Editing a nanobody against a fungal peptide hydrolase

The surface this nanobody covered was mostly helical, a patch of aromatic and aliphatic side chains with charged residues around it. It belonged to a peptide hydrolase from Dothideomycetes, possibly a single domain of that protein.

The target sequence: MGGSSTNVDGVGALNYQRALDIARNTEGDLDPNVRDYLERVLAEIWSRVQQHPDSYVLSKDEFAVFNFYVRRFEGHPESEAAIARYWQSAQEPSRT

The starting nanobody: EVQLVESGGGLVQAGGSLRLSCVASGIDIEKSPIAWYRQPPGNERDWVATIVGKLRNRADSVKGRFTVSRDNAKNTLYLQMNSLEPEDTATYYCWDDYNEIWGQGTLVTVSS

Predicted starting complex, target first:
């Protein structure tokens, strides 16, 4: 919401939501600029998970990108743990 | 427009089984983070289960009893519920985490 004035008006800088909206609705090859953006964001997200593999909780925006690329991380225990923590954290916000 | 429609709820005896369906339109469930939640009477909604890629994640309270699966051709998410207990009585919802949209829910009542 706030700070997310970047939009899909056909012009403007990419952000998580804009890039994912394009990727989710693309049939065929993804625009290289969108793909490059998402790849950089994914690398940053993965780095944060690996820095705190037992505790890092993905934000909603981070999880959306991570989920889109989840096949890359199948079988990796740190990925599986991060996914589980995300969903368990989403269930318990009112408990903490 | 994104829509999620749950079905398969009903009355079942303790120890019984039900399979819930969540049919999605306006999105591709393979690319979207969609999960099952439930809301017991008079309580808050609790996460139940999701499938992400090939990975199934479930709340501890349903581990070993509930299994989530997906049929991409039908754009449908399933929740197989076995060994049902009265504590599983709730309205079950599917949730699109990306678009922040709930389905209408399907009521499951487990009698003792």

Every structure and binding effect here was a model prediction, and experiments might show something different. Residues were numbered sequentially along each chain, without an antibody scheme. Each candidate was built from the incumbent, the best design so far, and compared with it.

1. We began with S32P in CDR1 and E100L in CDR3. The serine had hydrogen-bonded to target R24, and the glutamate had rested against target K60. In terms of predicted binding, the pair was a large step backward. No reliable placement emerged. Both edits removed polar groups facing basic residues, but either could have been responsible.

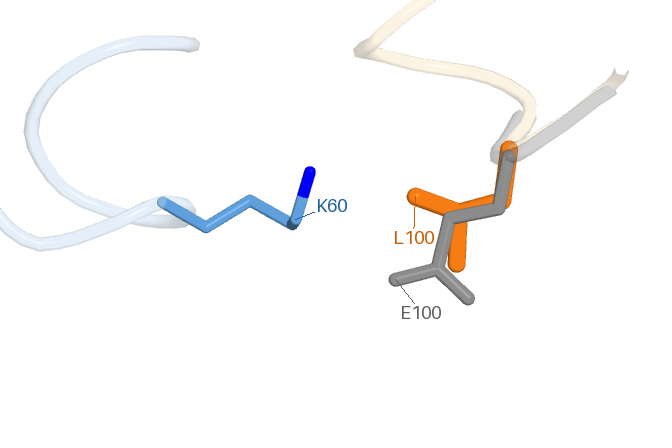
E100L near target K60, with the variant laid onto the earlier pose, the old side chain gray, the new one orange and target residues blue. The close-ups each come from a single predicted structure, whose polar contacts are dashed; the text goes by what most predictions agree on, which may be fewer bonds.

2. Next came P33H, at a CDR1 proline nestled against target F63, N67 and W87. The predicted binding outlook was strongly negative. The complex could not be modelled with confidence, perhaps because a larger, polar ring did not fit the proline's space.

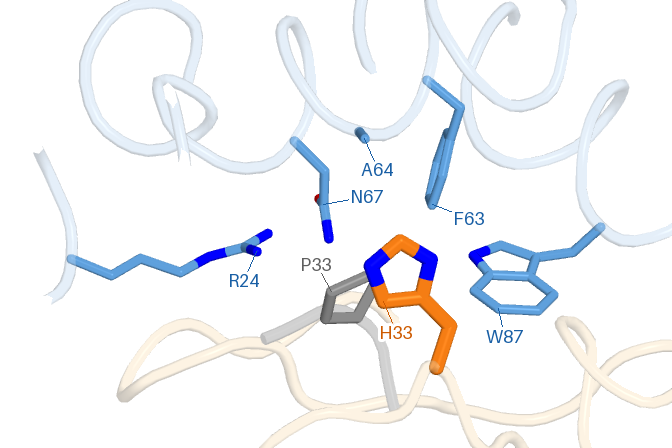
P33H with target R24, F63, A64, N67 and W87.

3. In CDR2, V52Y and G53M replaced a valine lying against target V70 and I83 and a glycine that grazed V70 and E74. With these in place, the binder was predicted to underperform the incumbent. Y52 reached target R24 and N67, and M53 brushed R24. The binder shifted, gaining framework contacts through Y37 but losing several in CDR1, which suggested too much added bulk.

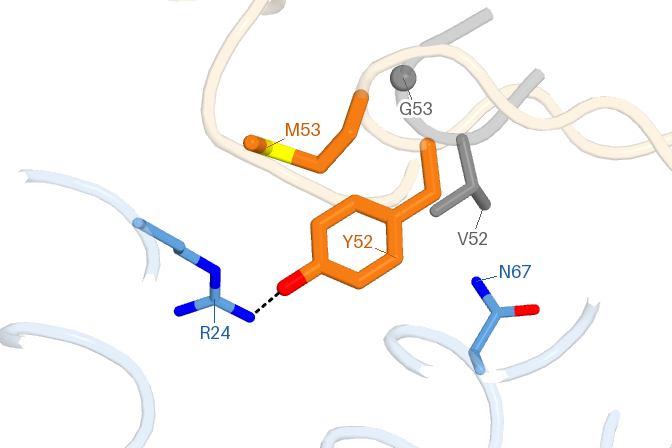
V52Y and G53M with target R24 and N67, the old binder laid onto the new pose.

4. K31R in CDR1 came with L55M in CDR2. The lysine had leaned on target F68, and the leucine on target E80 and I83. For predicted binding, this was neither a gain nor a loss. Both replacements kept those contacts, as similar side chains might, and R31 added a backbone hydrogen bond to target N67. The starting design stayed.

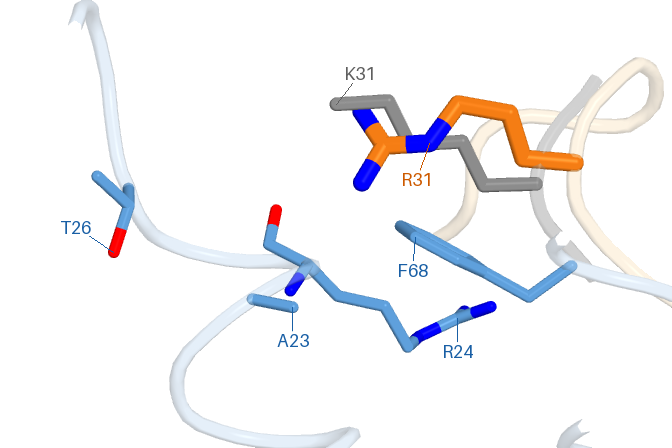
K31R with target A23, R24, T26 and F68.

5. G53I was paired with W95R in CDR3. The glycine had only skimmed target V70 and E74, and the tryptophan target K60. The computed outlook for binding was much poorer, and no dependable pose was found. Isoleucine may have strained the loop, or arginine may have been repelled by K60.

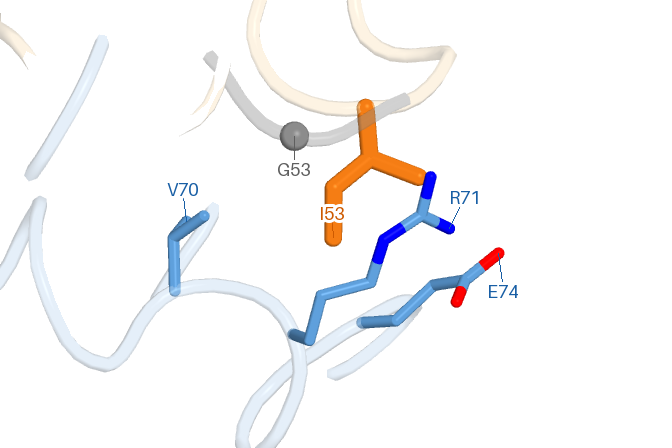
G53I with target V70, R71 and E74.

6. S32T and D97L changed the serine bonded to target R24 and a well-connected CDR3 aspartate. That aspartate had a salt bridge and backbone hydrogen bond to target K60, hydrogen-bonded to Y86, and touched Y86 and W87. With both edits, the modelled binder fell far short of the incumbent. Its position was uncertain, leaving no contacts to explain the loss.

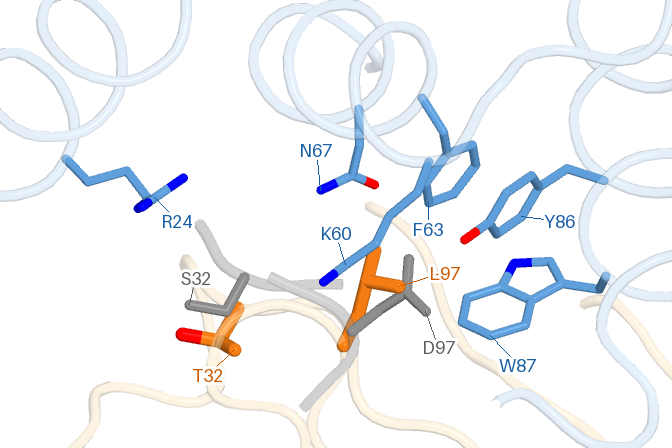
D97L and S32T with target R24, K60, F63, N67, Y86 and W87.

7. P33L changed the proline beside target F63, N67 and W87, while A59G changed a CDR2 residue with no lasting contact. In predicted binding, this was a step backward. G59 stayed clear of the target, and L33 kept F63 and N67 but lost W87. The binder moved, shedding contacts from K31, S32 and Y98. Leucine may have been a poor substitute for the compact ring, though A59G could have contributed.

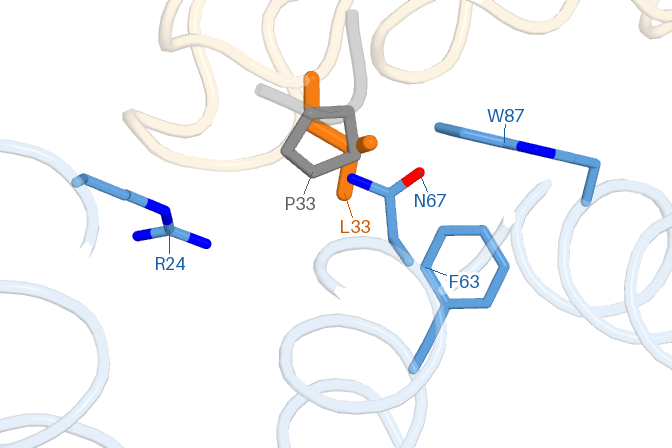
P33L with target R24, F63, N67 and W87.

8. N99K altered a CDR3 asparagine that had only just reached target R24. The predicted binding outlook was positive. The lysine formed a salt bridge with target D21, apparently putting a nearly idle position to use with a complementary charge. This candidate became the incumbent, and N99K was carried forward.

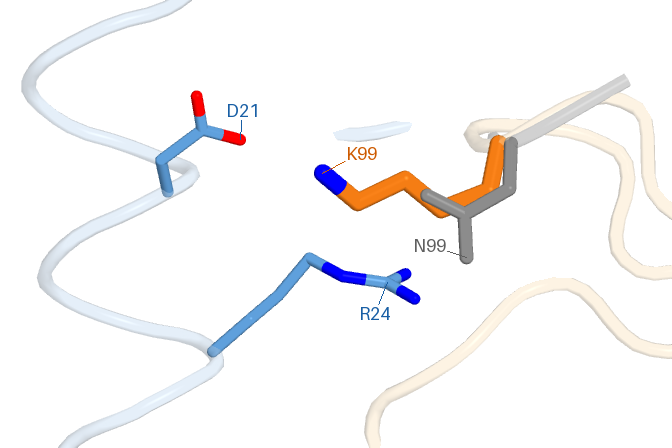
N99K with target D21 and R24.

9. S32Y, made alone, replaced the serine that hydrogen-bonded to target R24. With it in place, the binder was expected to underperform the incumbent. Tyrosine also bonded to R24 and lay against it, but the pose shifted, and binder K31, L55 and Y98 lost contacts. The ring seemed to cost more elsewhere than it gained locally.

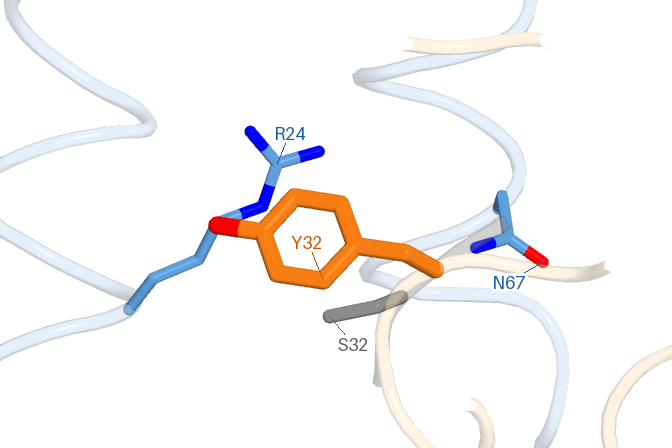
S32Y with target R24 and N67.

10. P33A shortened the proline, which in this incumbent touched target F63 and N67. In terms of modelled binding, it was a large setback. Alanine touched F63 and W87, but the binder shifted and lost its CDR1 links to target R71, F68 and R24. Since larger and smaller replacements had fared poorly, proline's shape and rigidity probably held this loop in position.

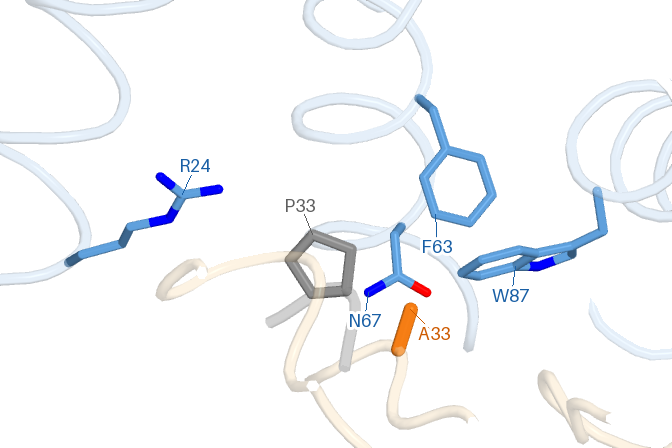
P33A with target R24, F63, N67 and W87.

11. D97F and Y98W changed neighbors in CDR3. The aspartate had engaged target K60, Y86 and W87. The tyrosine had touched target L20, R24 and A64 and hydrogen-bonded to D21 and the Q17 backbone. The predicted outlook was sharply negative, with no trustworthy pose. Two adjacent enlargements may have crowded the loop, but this candidate could not separate them.

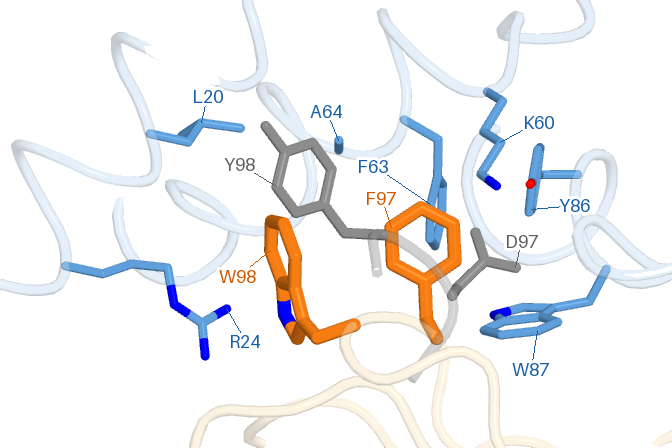
Y98W and D97F with target L20, R24, K60, F63, A64, Y86 and W87.

12. D97F appeared again, now with N57V in CDR2. The aspartate had bonded to target K60 and Y86, and the asparagine had rested on target A84. With this pair, the binder was predicted to outperform the incumbent. F97 lay among target K60, F63, A64, Y86 and W87, while V57 touched A84 and W87. Binder W95 also reached W87, and Y98 found hydrogen bonds to target N67 and the A64 backbone. Better hydrophobic burial plausibly outweighed the lost salt bridge and the contacts lost by K31, S32 and Y98. Neither edit could claim sole credit, and both were carried forward.

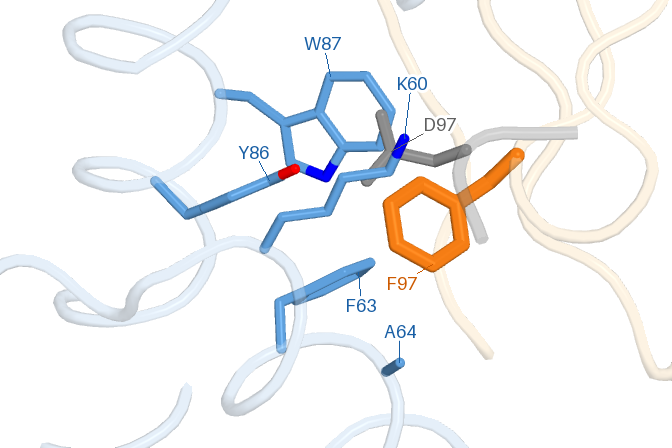
D97F with target K60, F63, A64, Y86 and W87.

13. Y98P and E100L followed. The tyrosine now lay against target R24, A64 and N67, hydrogen-bonding to N67 and the backbones of A64 and F68. The glutamate had a salt bridge with target K60. Predicted binding took a large step backward, and the binder could not be placed reliably. Neither replacement side chain could supply those polar bonds, a likely cause.

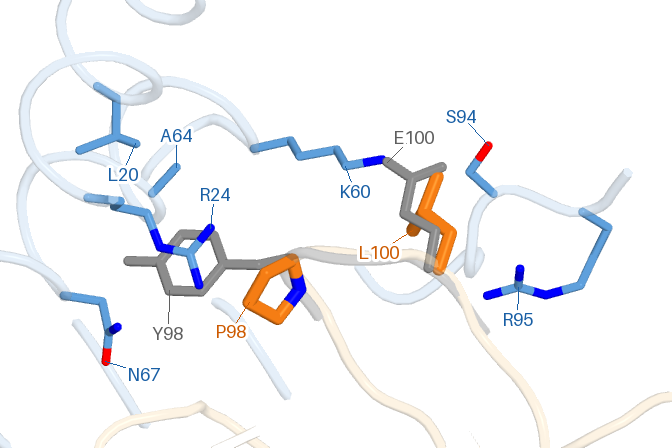
Y98P and E100L, laid onto the earlier pose, with target residues including R24, K60, A64 and N67.

14. Y98H and E100R changed the same hydrogen-bonding tyrosine and the glutamate paired with target K60. The computed binding outlook was again strongly negative. H98 kept only target R24. R100 found a salt bridge with target E92 but brought positive charge beside K60, which binder F97 no longer touched. Lost hydrogen bonds and repulsion probably both mattered.

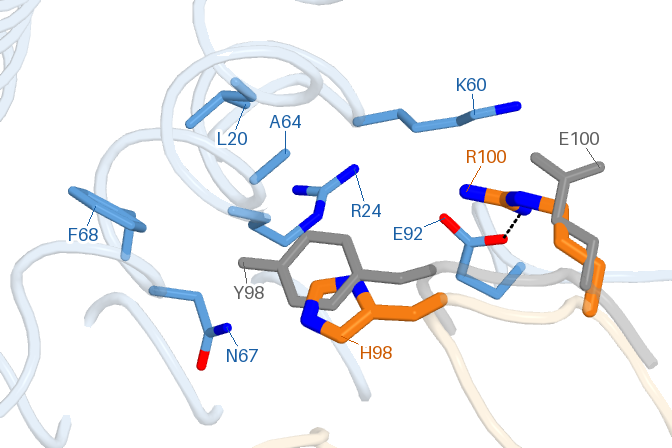
Y98H and E100R with target residues including R24, K60, A64, N67 and E92.

15. W95Y and F97Y replaced the tryptophan touching target W87 and the phenylalanine among target K60, F63, A64, Y86 and W87. So edited, the binder was predicted to trail the incumbent badly. Y95 touched target P93 instead, and Y97 retained only F63 and W87. A hydroxyl may have suited that hydrophobic site poorly, although neither edit was tested alone.

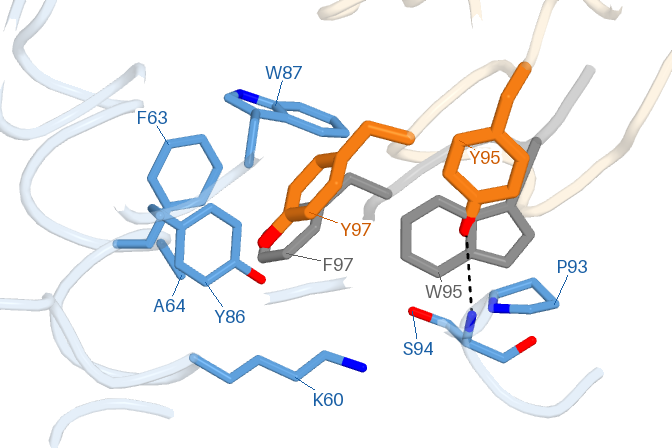
F97Y and W95Y with target residues including F63, Y86, W87 and P93.

16. Y98W was tried by itself, replacing the tyrosine bonded to target A64, N67 and F68. In terms of predicted binding, it was a step backward. Tryptophan touched target R24 and A64 but made none of those hydrogen bonds, and binder F97 lost target Y86. An aromatic ring alone was apparently insufficient, which hinted that Y98W had contributed to the outcome of candidate 11.

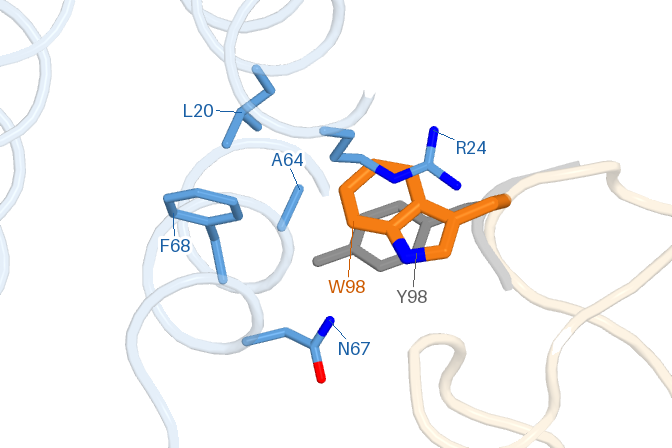
Y98W with target L20, R24, A64, N67 and F68.

17. Y98W, at that same tyrosine, was then combined with K54R, at a CDR2 lysine resting on target E74. The predicted outlook was negative. R54 kept that contact and added a backbone hydrogen bond to E74, but W98 again lacked the tyrosine's hydrogen bonds. The arginine apparently could not make up for them.

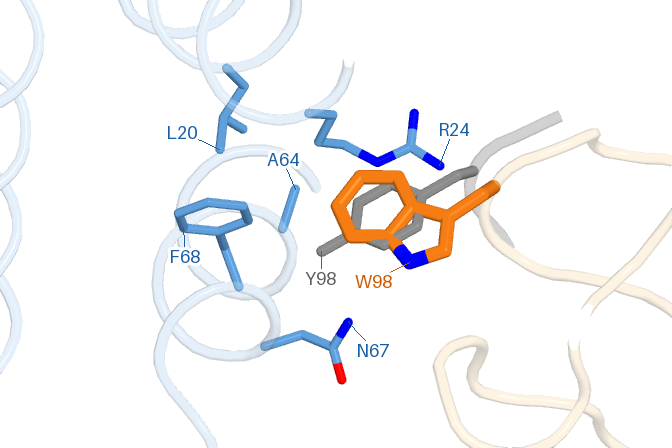
Y98W, in the candidate also carrying K54R, with target L20, R24, A64, N67 and F68.

18. L55Q and R58K both lay in CDR2. The leucine had touched target E80 and I83, and the arginine had scarcely met target Q88. With these in place, the binder was predicted to outperform the incumbent. Q55 kept both contacts and hydrogen-bonded to the E80 backbone, while K58 made a backbone hydrogen bond to Q88. Binder V52 gained target W87, and W47 lost target Q91. The new polar bonds may have secured the loop, and both edits were kept.

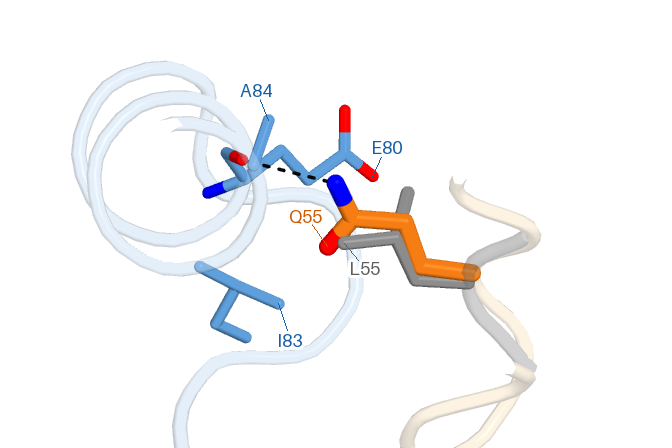
L55Q with target E80, I83 and A84.

That candidate was the overall best, carrying L55Q, N57V, R58K, D97F and N99K. Its predicted binding was far better than the starting design's, and its interface was modelled with confidence.

The final sequence: EVQLVESGGGLVQAGGSLRLSCVASGIDIEKSPIAWYRQPPGNERDWVATIVGKQRVKADSVKGRFTVSRDNAKNTLYLQMNSLEPEDTATYYCWDFYKEIWGQGTLVTVSS

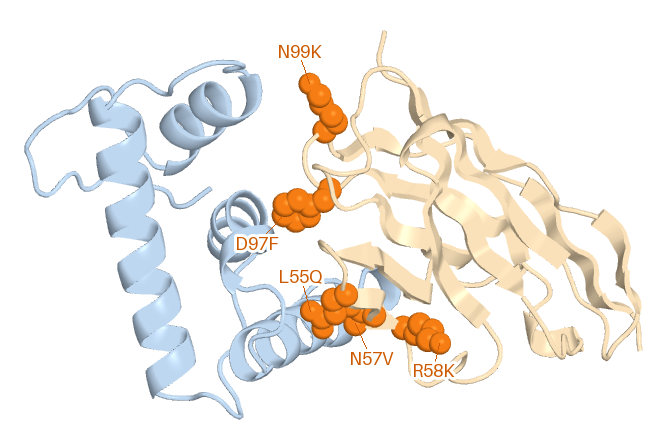
The final complex, with the target pale blue, the binder pale orange and side chains differing from the start as orange spheres.

What, then, did this target want? The predictions favored hydrophobic cover over target W87 and F63. Binder A35, W47, T50, V52, W95 and F97 surrounded W87, while P33, V52 and F97 met F63. Proline was preferred at binder position 33, and phenylalanine at 97 was favored in company with V57.

Around that core, the predictions favored matched polar groups on the binder: tyrosine at 98 for target N67 and the nearby backbone, glutamate at 100 for target K60, and Q55 with K58 beside target E80 and Q88. Lysine at 99 helped when introduced, although its bridge to target D21 was not among the final contacts.

The predictions argued against replacing binder P33 or Y98 and against a bulky ring at 32. With less certainty, because the edits came in pairs, they also disfavored enlarging 52 and 53, putting tyrosine at 95 and 97, and placing positive charge beside target K60.